# Substitutions in a nanobody (VHH) modelled against a BMT5-like methyltransferase domain

The target is the 25S rRNA (uridine-N(3))-methyltransferase BMT5-like domain-containing protein from the Heliantheae alliance.

Target sequence: MYSHQPGSPQQQPEEEPEEGGKDVIPELYNTSQKILIACLEDFTVACEIASKLGDATNIVVMSPYSCGEMKRLYENARSQMLDLSKLGATIVFDADFHKFHEDSRINHTRYDRIILV

Starting nanobody, with both chains numbered sequentially from their first residue: QVQLQESGGGLVQAGDSLRLSCAASGRTISTYVMGWFRQAPGKEREFVAASLETTAYADSVKGRFTISRNNAKNTVYLQMNSLKPEDTAVYYCVAQDPSGVFSFHKAEFYDYWGQGTQVTVSS

Co-folded model of the target and the binder:
């Protein structure tokens, strides 16, 4: 007689919604984590992460472009830079993403997360 | 090179206001991040405020302190209202060229430091 106890455990996914690389759920990051964000284009994703956390003092953002190039290439870059820095982030310009371990502006921190966007 | 000289420190009572001034020389400050750090006895240097096109403040001073600048006079100010004993510290004017790294909050990216001015707030 198999069915004399109705309470068998049911496996269900308990995951919250996940986002892809471009749509990373901010709840996966917290303010105690040291995060390096490599931005191939503008700072939109970096701003989304920083804004959700409300405190970006442990976030370093790097760009392959100079500050001037960023402002020329991307309409929102200037305001994004100010927003990030106001939240405490550090923005490193002219960074070589293949050699960031050699960049003294970056390599003195042991990062918990490194994100390419 | 930029040289920075603070003034306006002193002894005040809790609830009082003070205005610090920082005179810069050597170069114009219009493109520099200008700011204030403080160091209480036995503690590490602490970010207070920074200014470029926008401003940033430490949580402990928001709503009480205001940073401002006059680029024509090459001068930066810190208006400190509703002072508390925990604001007692040496206050340093600081400057950063933001062209390679842009950071308001981290002392390591400020290349120029004044000699400091003492602010003492008694209860």

The structures are models, and every gain, loss or absence of change reported below was computed, not measured.

## CDR2 and the middle of CDR3

The first step was T55L, in CDR2. There is reason to expect that T55L makes binding to the target weaker, so the starting design remained the parent. T55 had only marginal contact with the target's K86, and L55 had no more. The larger, apolar side chain evidently found no new partner, but the contacts do not otherwise explain the loss.

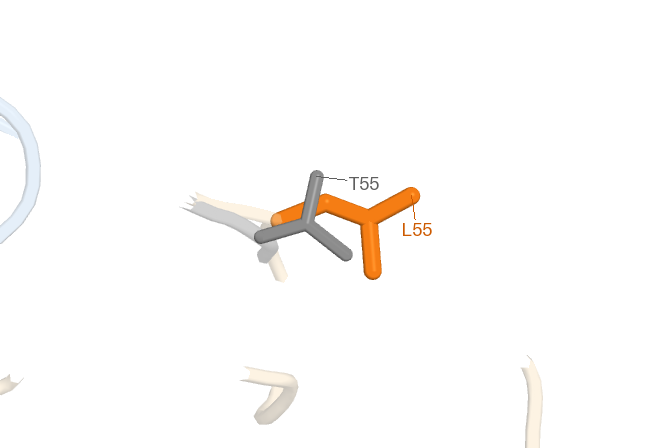
T55L in CDR2, with the old side chain in gray and the new one in orange; no target residue (these are blue in the close-ups) lies near enough to be drawn. Throughout, dashed lines are the polar contacts of just the one model drawn; the text goes by what most predictions agree on, which may be fewer bonds.

The second step was S103R, in CDR3. The S103R variant, modelled in complex with the target, is seemingly a much weaker binder, and the parent was kept. S103 had hydrogen-bonded to the target's T90 and rested against it. The model gave no reliable placement for R103, so its contacts cannot be read. One possible reason is size: arginine is far bulkier than the serine that fitted there.

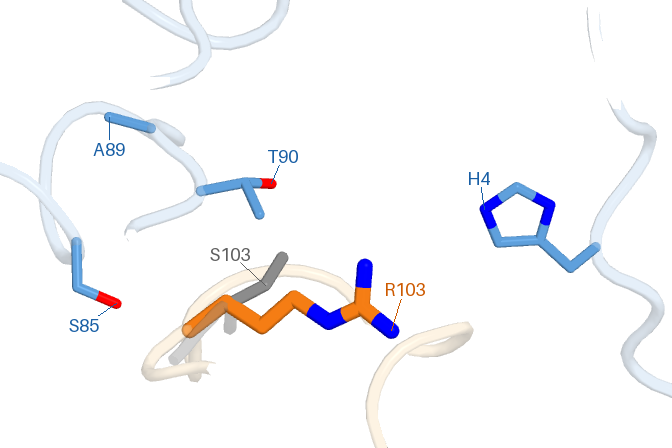
S103R in CDR3, with the target's H4, S85, A89 and T90.

The third step joined two neighbouring CDR3 substitutions, F104W/H105R. Our model estimated that F104W/H105R boosted binding, and the double variant became the parent. F104 had lain against the target's S85 and K86, whereas W104 lay against L82 and S85. H105 had touched G88; R105 kept that contact and added a side-chain hydrogen bond to the backbone of K86. That extra polar contact may have helped, but the step did not separate the two substitutions.

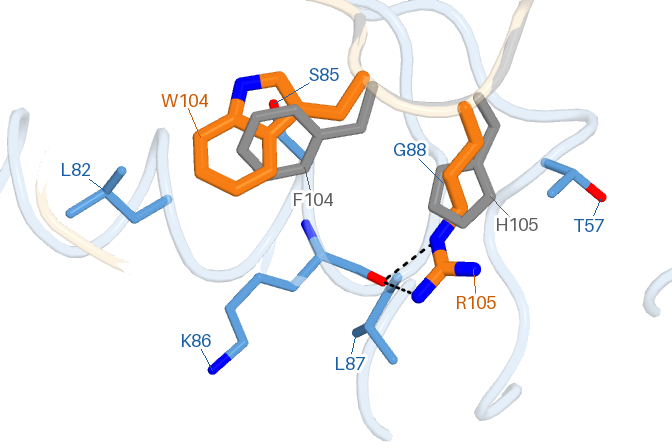
F104W and H105R in CDR3, with the target's T57, L82, S85, K86, L87 and G88.

The fourth step combined E53W in CDR2 with W104S in CDR3. Note re E53W/W104S: predicted to weaken affinity for the target greatly; the parent stood. E53 had formed a salt bridge with the target's R78 and rested on L82, while W104 had covered L82 and S85. Neither new side chain was placed with confidence. Tryptophan carries no charge to pair with R78, which is a likely part of the loss, though the share of each substitution was not resolved here.

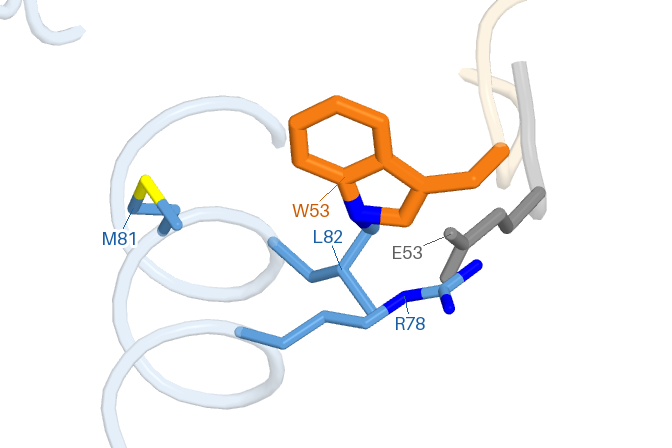
E53W in CDR2, with the target's R78, M81 and L82.

## CDR3 from position 101 to position 106

The fifth step was V101T. There is reason to expect that V101T makes binding to the target weaker, and the parent did not change. V101 had rested against the target's R105. T101 made only slight contacts with T90, I91, V92, F93 and R105, even as the binder's K106 gained a hydrogen bond to T90. Threonine is close to valine in size but more polar, so the loss may reflect a preference for an apolar side chain.

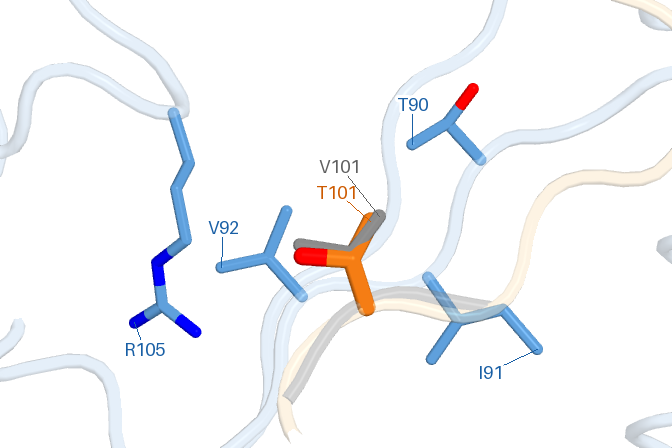
V101T in CDR3, with the target's T90, I91, V92 and R105.

The sixth step paired T54V in CDR2 with F102L in CDR3. The T54V/F102L variant, modelled in complex with the target, is seemingly a stronger binder, and it became the parent. V54 touched the same target residues as T54 had, L82 and K86. F102 had lain against M81, L82, S85 and I91; L102 instead met M81, I91 and F93, and kept the backbone-to-backbone hydrogen bond with I91. Nearby, the binder's F109 came to rest on the target's R105, and K106 exchanged a hydrogen bond to the backbone of T57 for one to T90. Both new side chains are apolar and suit the apolar residues they meet, but the credit cannot be divided between them.

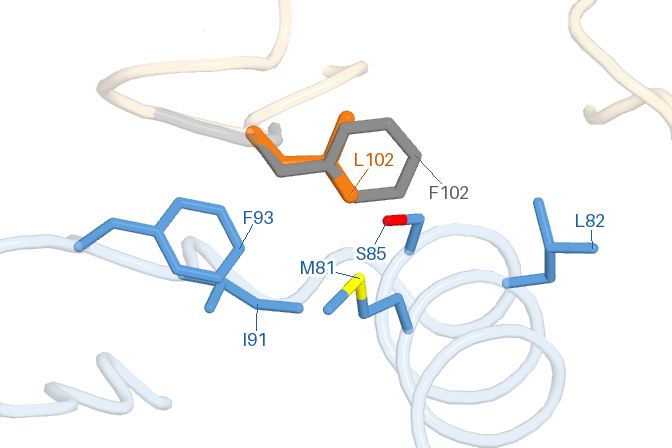
F102L in CDR3, with the target's M81, L82, S85, I91 and F93.

The seventh step was S103T/R105S, both in CDR3. Our model estimated that S103T/R105S diminished binding severely, so the parent was retained. T103 preserved both the hydrogen bond to the target's T90 and the contact with it. S105, by contrast, lost the bond that the binder's R105 had made to the backbone of K86 and kept only a faint contact with G88. The short serine probably could not replace the arginine, although a cost from T103 cannot be excluded.

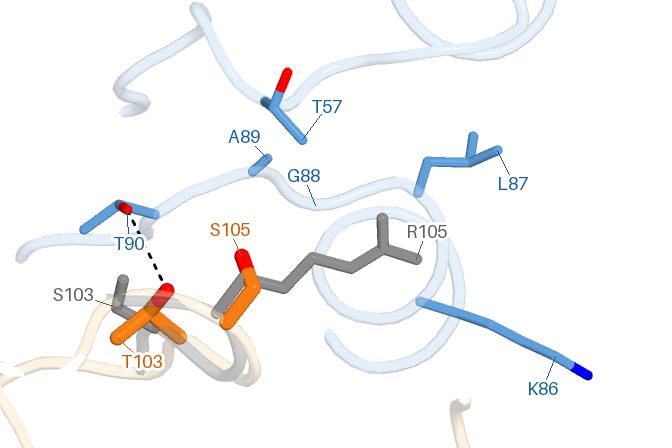
S103T and R105S in CDR3, with the target's T57, K86, L87, G88, A89 and T90.

The eighth step tested W104S alone. Note re W104S: predicted to weaken affinity for the target; the parent was unchanged. W104 had lain against the target's L82 and S85. S104 gave up both contacts for a side-chain hydrogen bond to the backbone of S85, while L102 moved onto S85. A likely reason is that one small polar group did not make up for the lost aromatic surface.

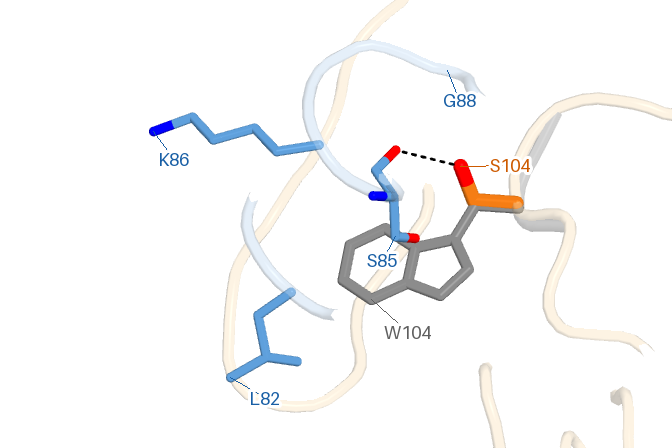
W104S in CDR3, with the target's L82, S85, K86 and G88.

The ninth step was L102P/K106R, again within CDR3. There is reason to expect that L102P/K106R makes binding to the target much weaker, and the parent was kept. L102 had rested against M81, I91 and F93 and shared a backbone hydrogen bond with I91; K106 had hydrogen-bonded to T90. Neither replacement was modelled in a dependable position. Proline's smaller side chain may cover the apolar patch less well, but K106R, which conserves the charge, was not tested apart from it.

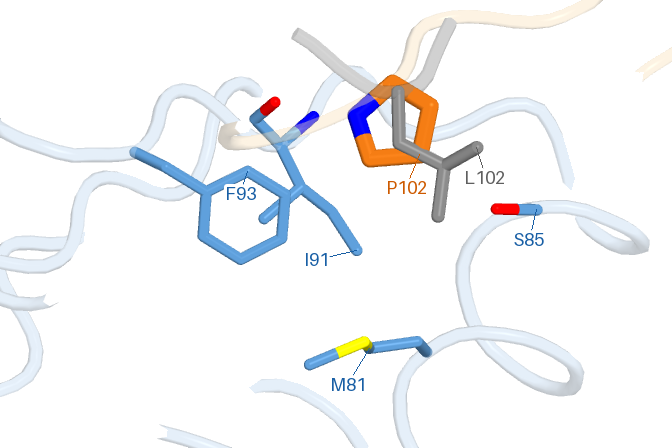
L102P in CDR3, laid onto the pose of the earlier design, with the target's M81, S85, I91 and F93.

## Both loops along the target's S85 to R105 surface

The tenth step joined A56L in CDR2 with G100S in CDR3. The A56L/G100S variant, modelled in complex with the target, is seemingly a weaker binder, and the parent held. Locally there were gains: L56 rested on S85 and K86, where A56 had only grazed K86, and S100 kept the backbone bonds of G100 to F93 and the target's R105 while adding another hydrogen bond to R105. Elsewhere, E53 lost its contact with L82, L102 its contact with M81, and the binder's R105 its contact with G88. Those losses may have outweighed the gains; the larger side chains perhaps disturbed their neighbours.

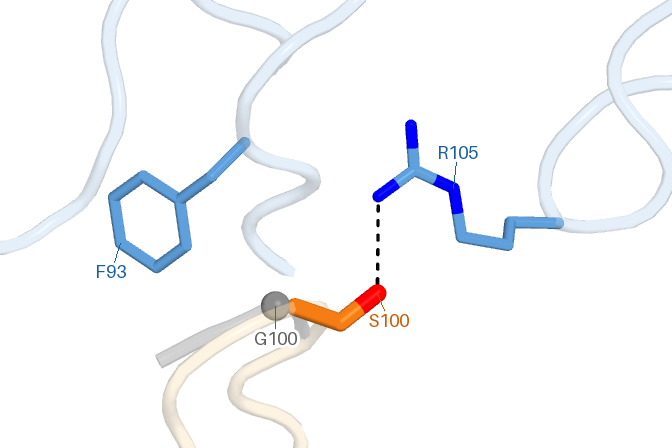
G100S in CDR3, with the target's F93 and R105.

The eleventh step was L102F/R105T. Our model estimated that L102F/R105T diminished binding by a wide margin, and the parent was not replaced. F102 recovered contact with L82 and S85 and kept the backbone bond with I91, but lost F93. T105 still touched G88 without the hydrogen bond to the backbone of K86, and F109 left the target's R105. The shorter, uncharged threonine is a plausible cause, though F102 may have contributed.

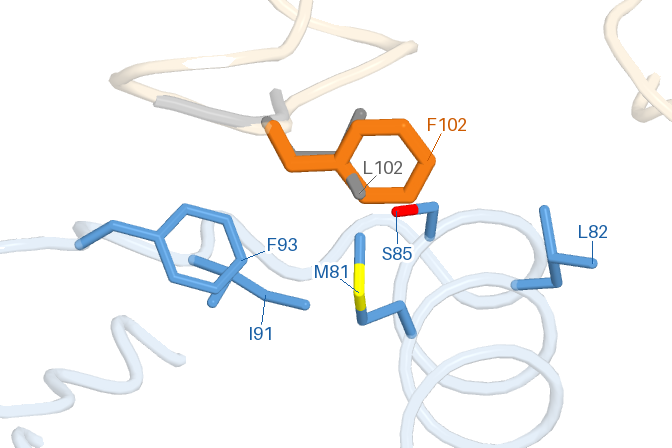
L102F in CDR3, with the target's M81, L82, S85, I91 and F93.

The twelfth step was W104F. Note re W104F: predicted to improve affinity for the target; this variant became the parent. F104 stayed against S85 but no longer reached L82. In exchange, the backbone of T55 formed a hydrogen bond to K86, and the binder's R105 came to rest on T57, while K106 lost its bond to T90. Phenylalanine keeps the aromatic character in a smaller side chain, which may have let its neighbours settle closer.

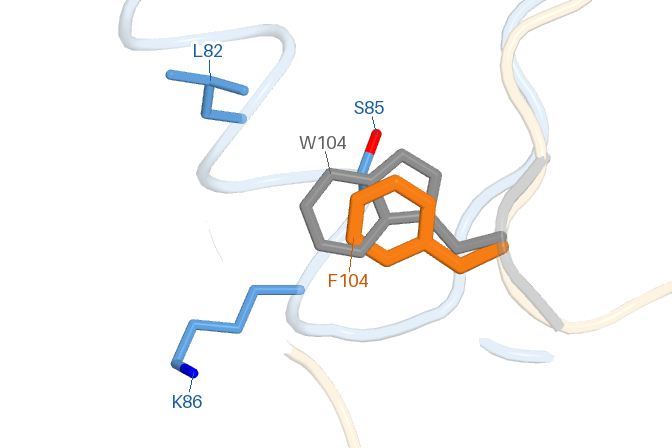
W104F in CDR3, with the target's L82, S85 and K86.

## The outer CDR3 contacts and the edge of CDR2

The thirteenth step was V101L/K106Y. There is reason to expect that V101L/K106Y makes binding to the target much weaker, and the parent was kept. V101 had rested on the target's R105, and K106 had only light contact with T57, V60 and T90. Neither new side chain had a trustworthy position, so the contacts give no explanation. Both substitutions add bulk, and Y106 also removes a positive charge.

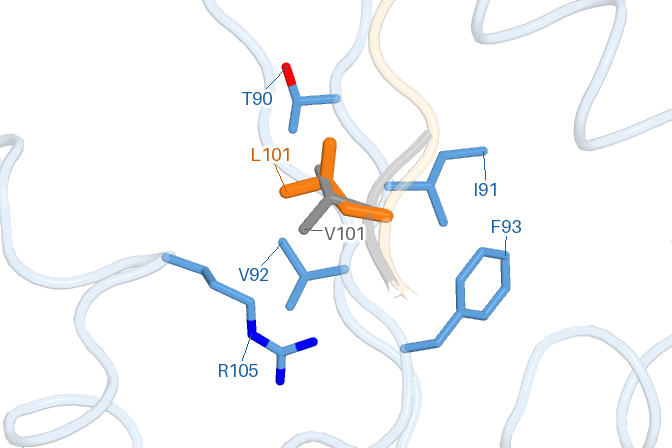
V101L in CDR3, with the target's T90, I91, V92, F93 and R105.

The fourteenth step was V101K. The V101K variant, modelled in complex with the target, is seemingly a much weaker binder, and the parent stayed in place. K101 retained only weak contacts with I91, V92, F93 and R105, and F109 also lost the target's R105. New contacts of E53 with R78 and L102 with S85 did not compensate. A positive lysine facing the target's positive R105 is a likely reason.

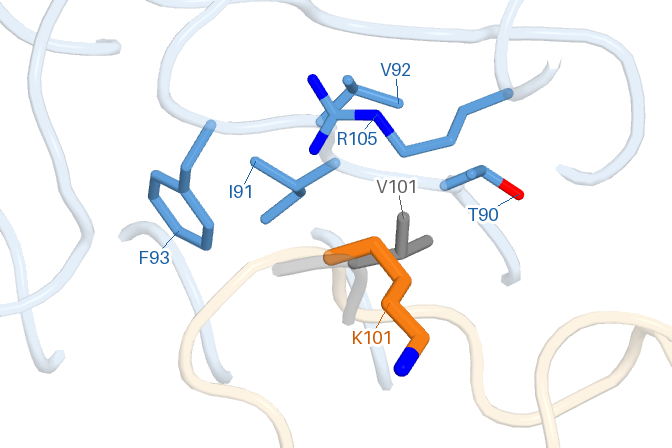
V101K in CDR3, with the target's T90, I91, V92, F93 and R105.

The fifteenth step was F104Y/K106F. Our model estimated that F104Y/K106F diminished binding sharply, leaving the parent as it was. Y104 still lay against S85, and F106 made only slight contact with T57, G88 and T90. The backbone bond from T55 to K86 disappeared, as did the contacts of the binder's R105 with T57 and G88. A new hydrogen bond between the binder's E108 and the target's H108 did not offset this. The added hydroxyl and the lost charge are both candidate causes.

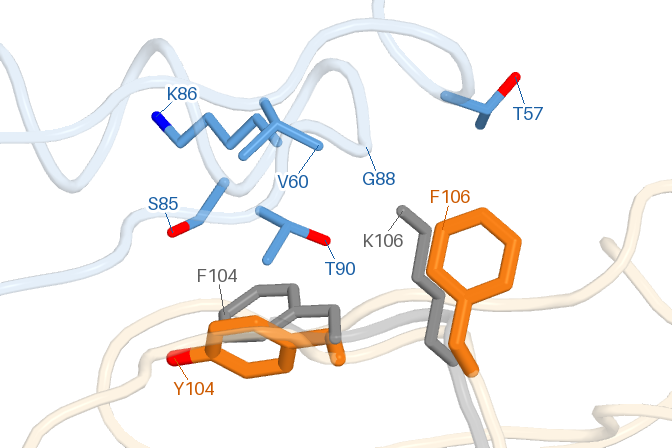
F104Y and K106F in CDR3, with the target's T57, V60, S85, K86, G88 and T90.

The sixteenth step was G100P. Note re G100P: predicted to weaken affinity for the target greatly; the parent was retained. P100 kept the backbone hydrogen bonds that G100 had made to F93 and the target's R105, so the contacts do not explain the result.

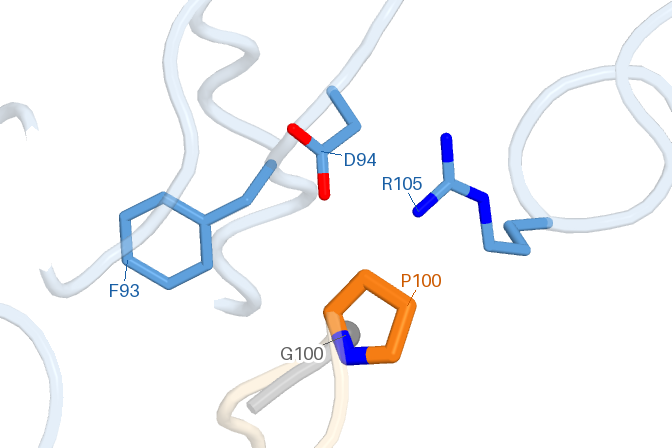
G100P in CDR3, with the target's F93, D94 and R105.

The seventeenth step was L52F, in CDR2. There is reason to expect that L52F makes binding to the target neither stronger nor weaker, and the parent was kept. L52 had barely met L82, whereas F52 rested firmly on it. The binder's R105 lost its contact with T57, which may have cancelled the gain.

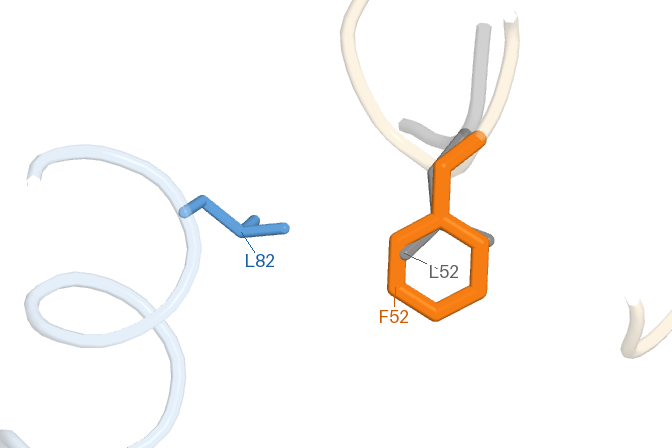
L52F in CDR2, with the target's L82.

## The resulting interface

The best design was therefore the variant from the twelfth step, predicted to bind far more strongly than the starting nanobody. It differs from it by T54V, F102L and H105R, position 104 having returned to phenylalanine.

Final nanobody sequence: QVQLQESGGGLVQAGDSLRLSCAASGRTISTYVMGWFRQAPGKEREFVAASLEVTAYADSVKGRFTISRNNAKNTVYLQMNSLKPEDTAVYYCVAQDPSGVLSFRKAEFYDYWGQGTQVTVSS

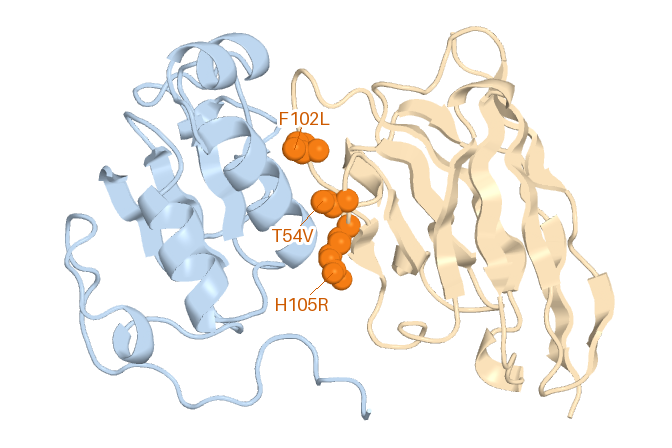
The whole final complex, with the target in pale blue, the nanobody in pale orange, and the side chains that differ from the start as orange spheres.

## What this target wants from a binder

The predictions favor a CDR2 that offers an acidic residue at 53 to pair with the target's R78 and a small apolar one at 54 against L82. The case for E53 is indirect: E53W came with W104S, which alone, on a later parent, cost less. T55 is best left alone, while position 52 tolerates leucine or phenylalanine.

In CDR3, they favor glycine at 100, where proline did badly by itself, and valine at 101, since threonine and especially lysine were unfavorable beside the target's R105. Leucine at 102 suits the apolar surface around I91, though its benefit over phenylalanine was never isolated. Serine at 103 fits T90, and arginine there is to be avoided. Position 104 calls for an aromatic side chain, with phenylalanine preferred to tryptophan in the later parent and serine disfavored. Arginine at 105 is supported by both steps that removed it, each alongside another substitution. Lysine at 106 is the safer choice, but its replacements were always tested in pairs.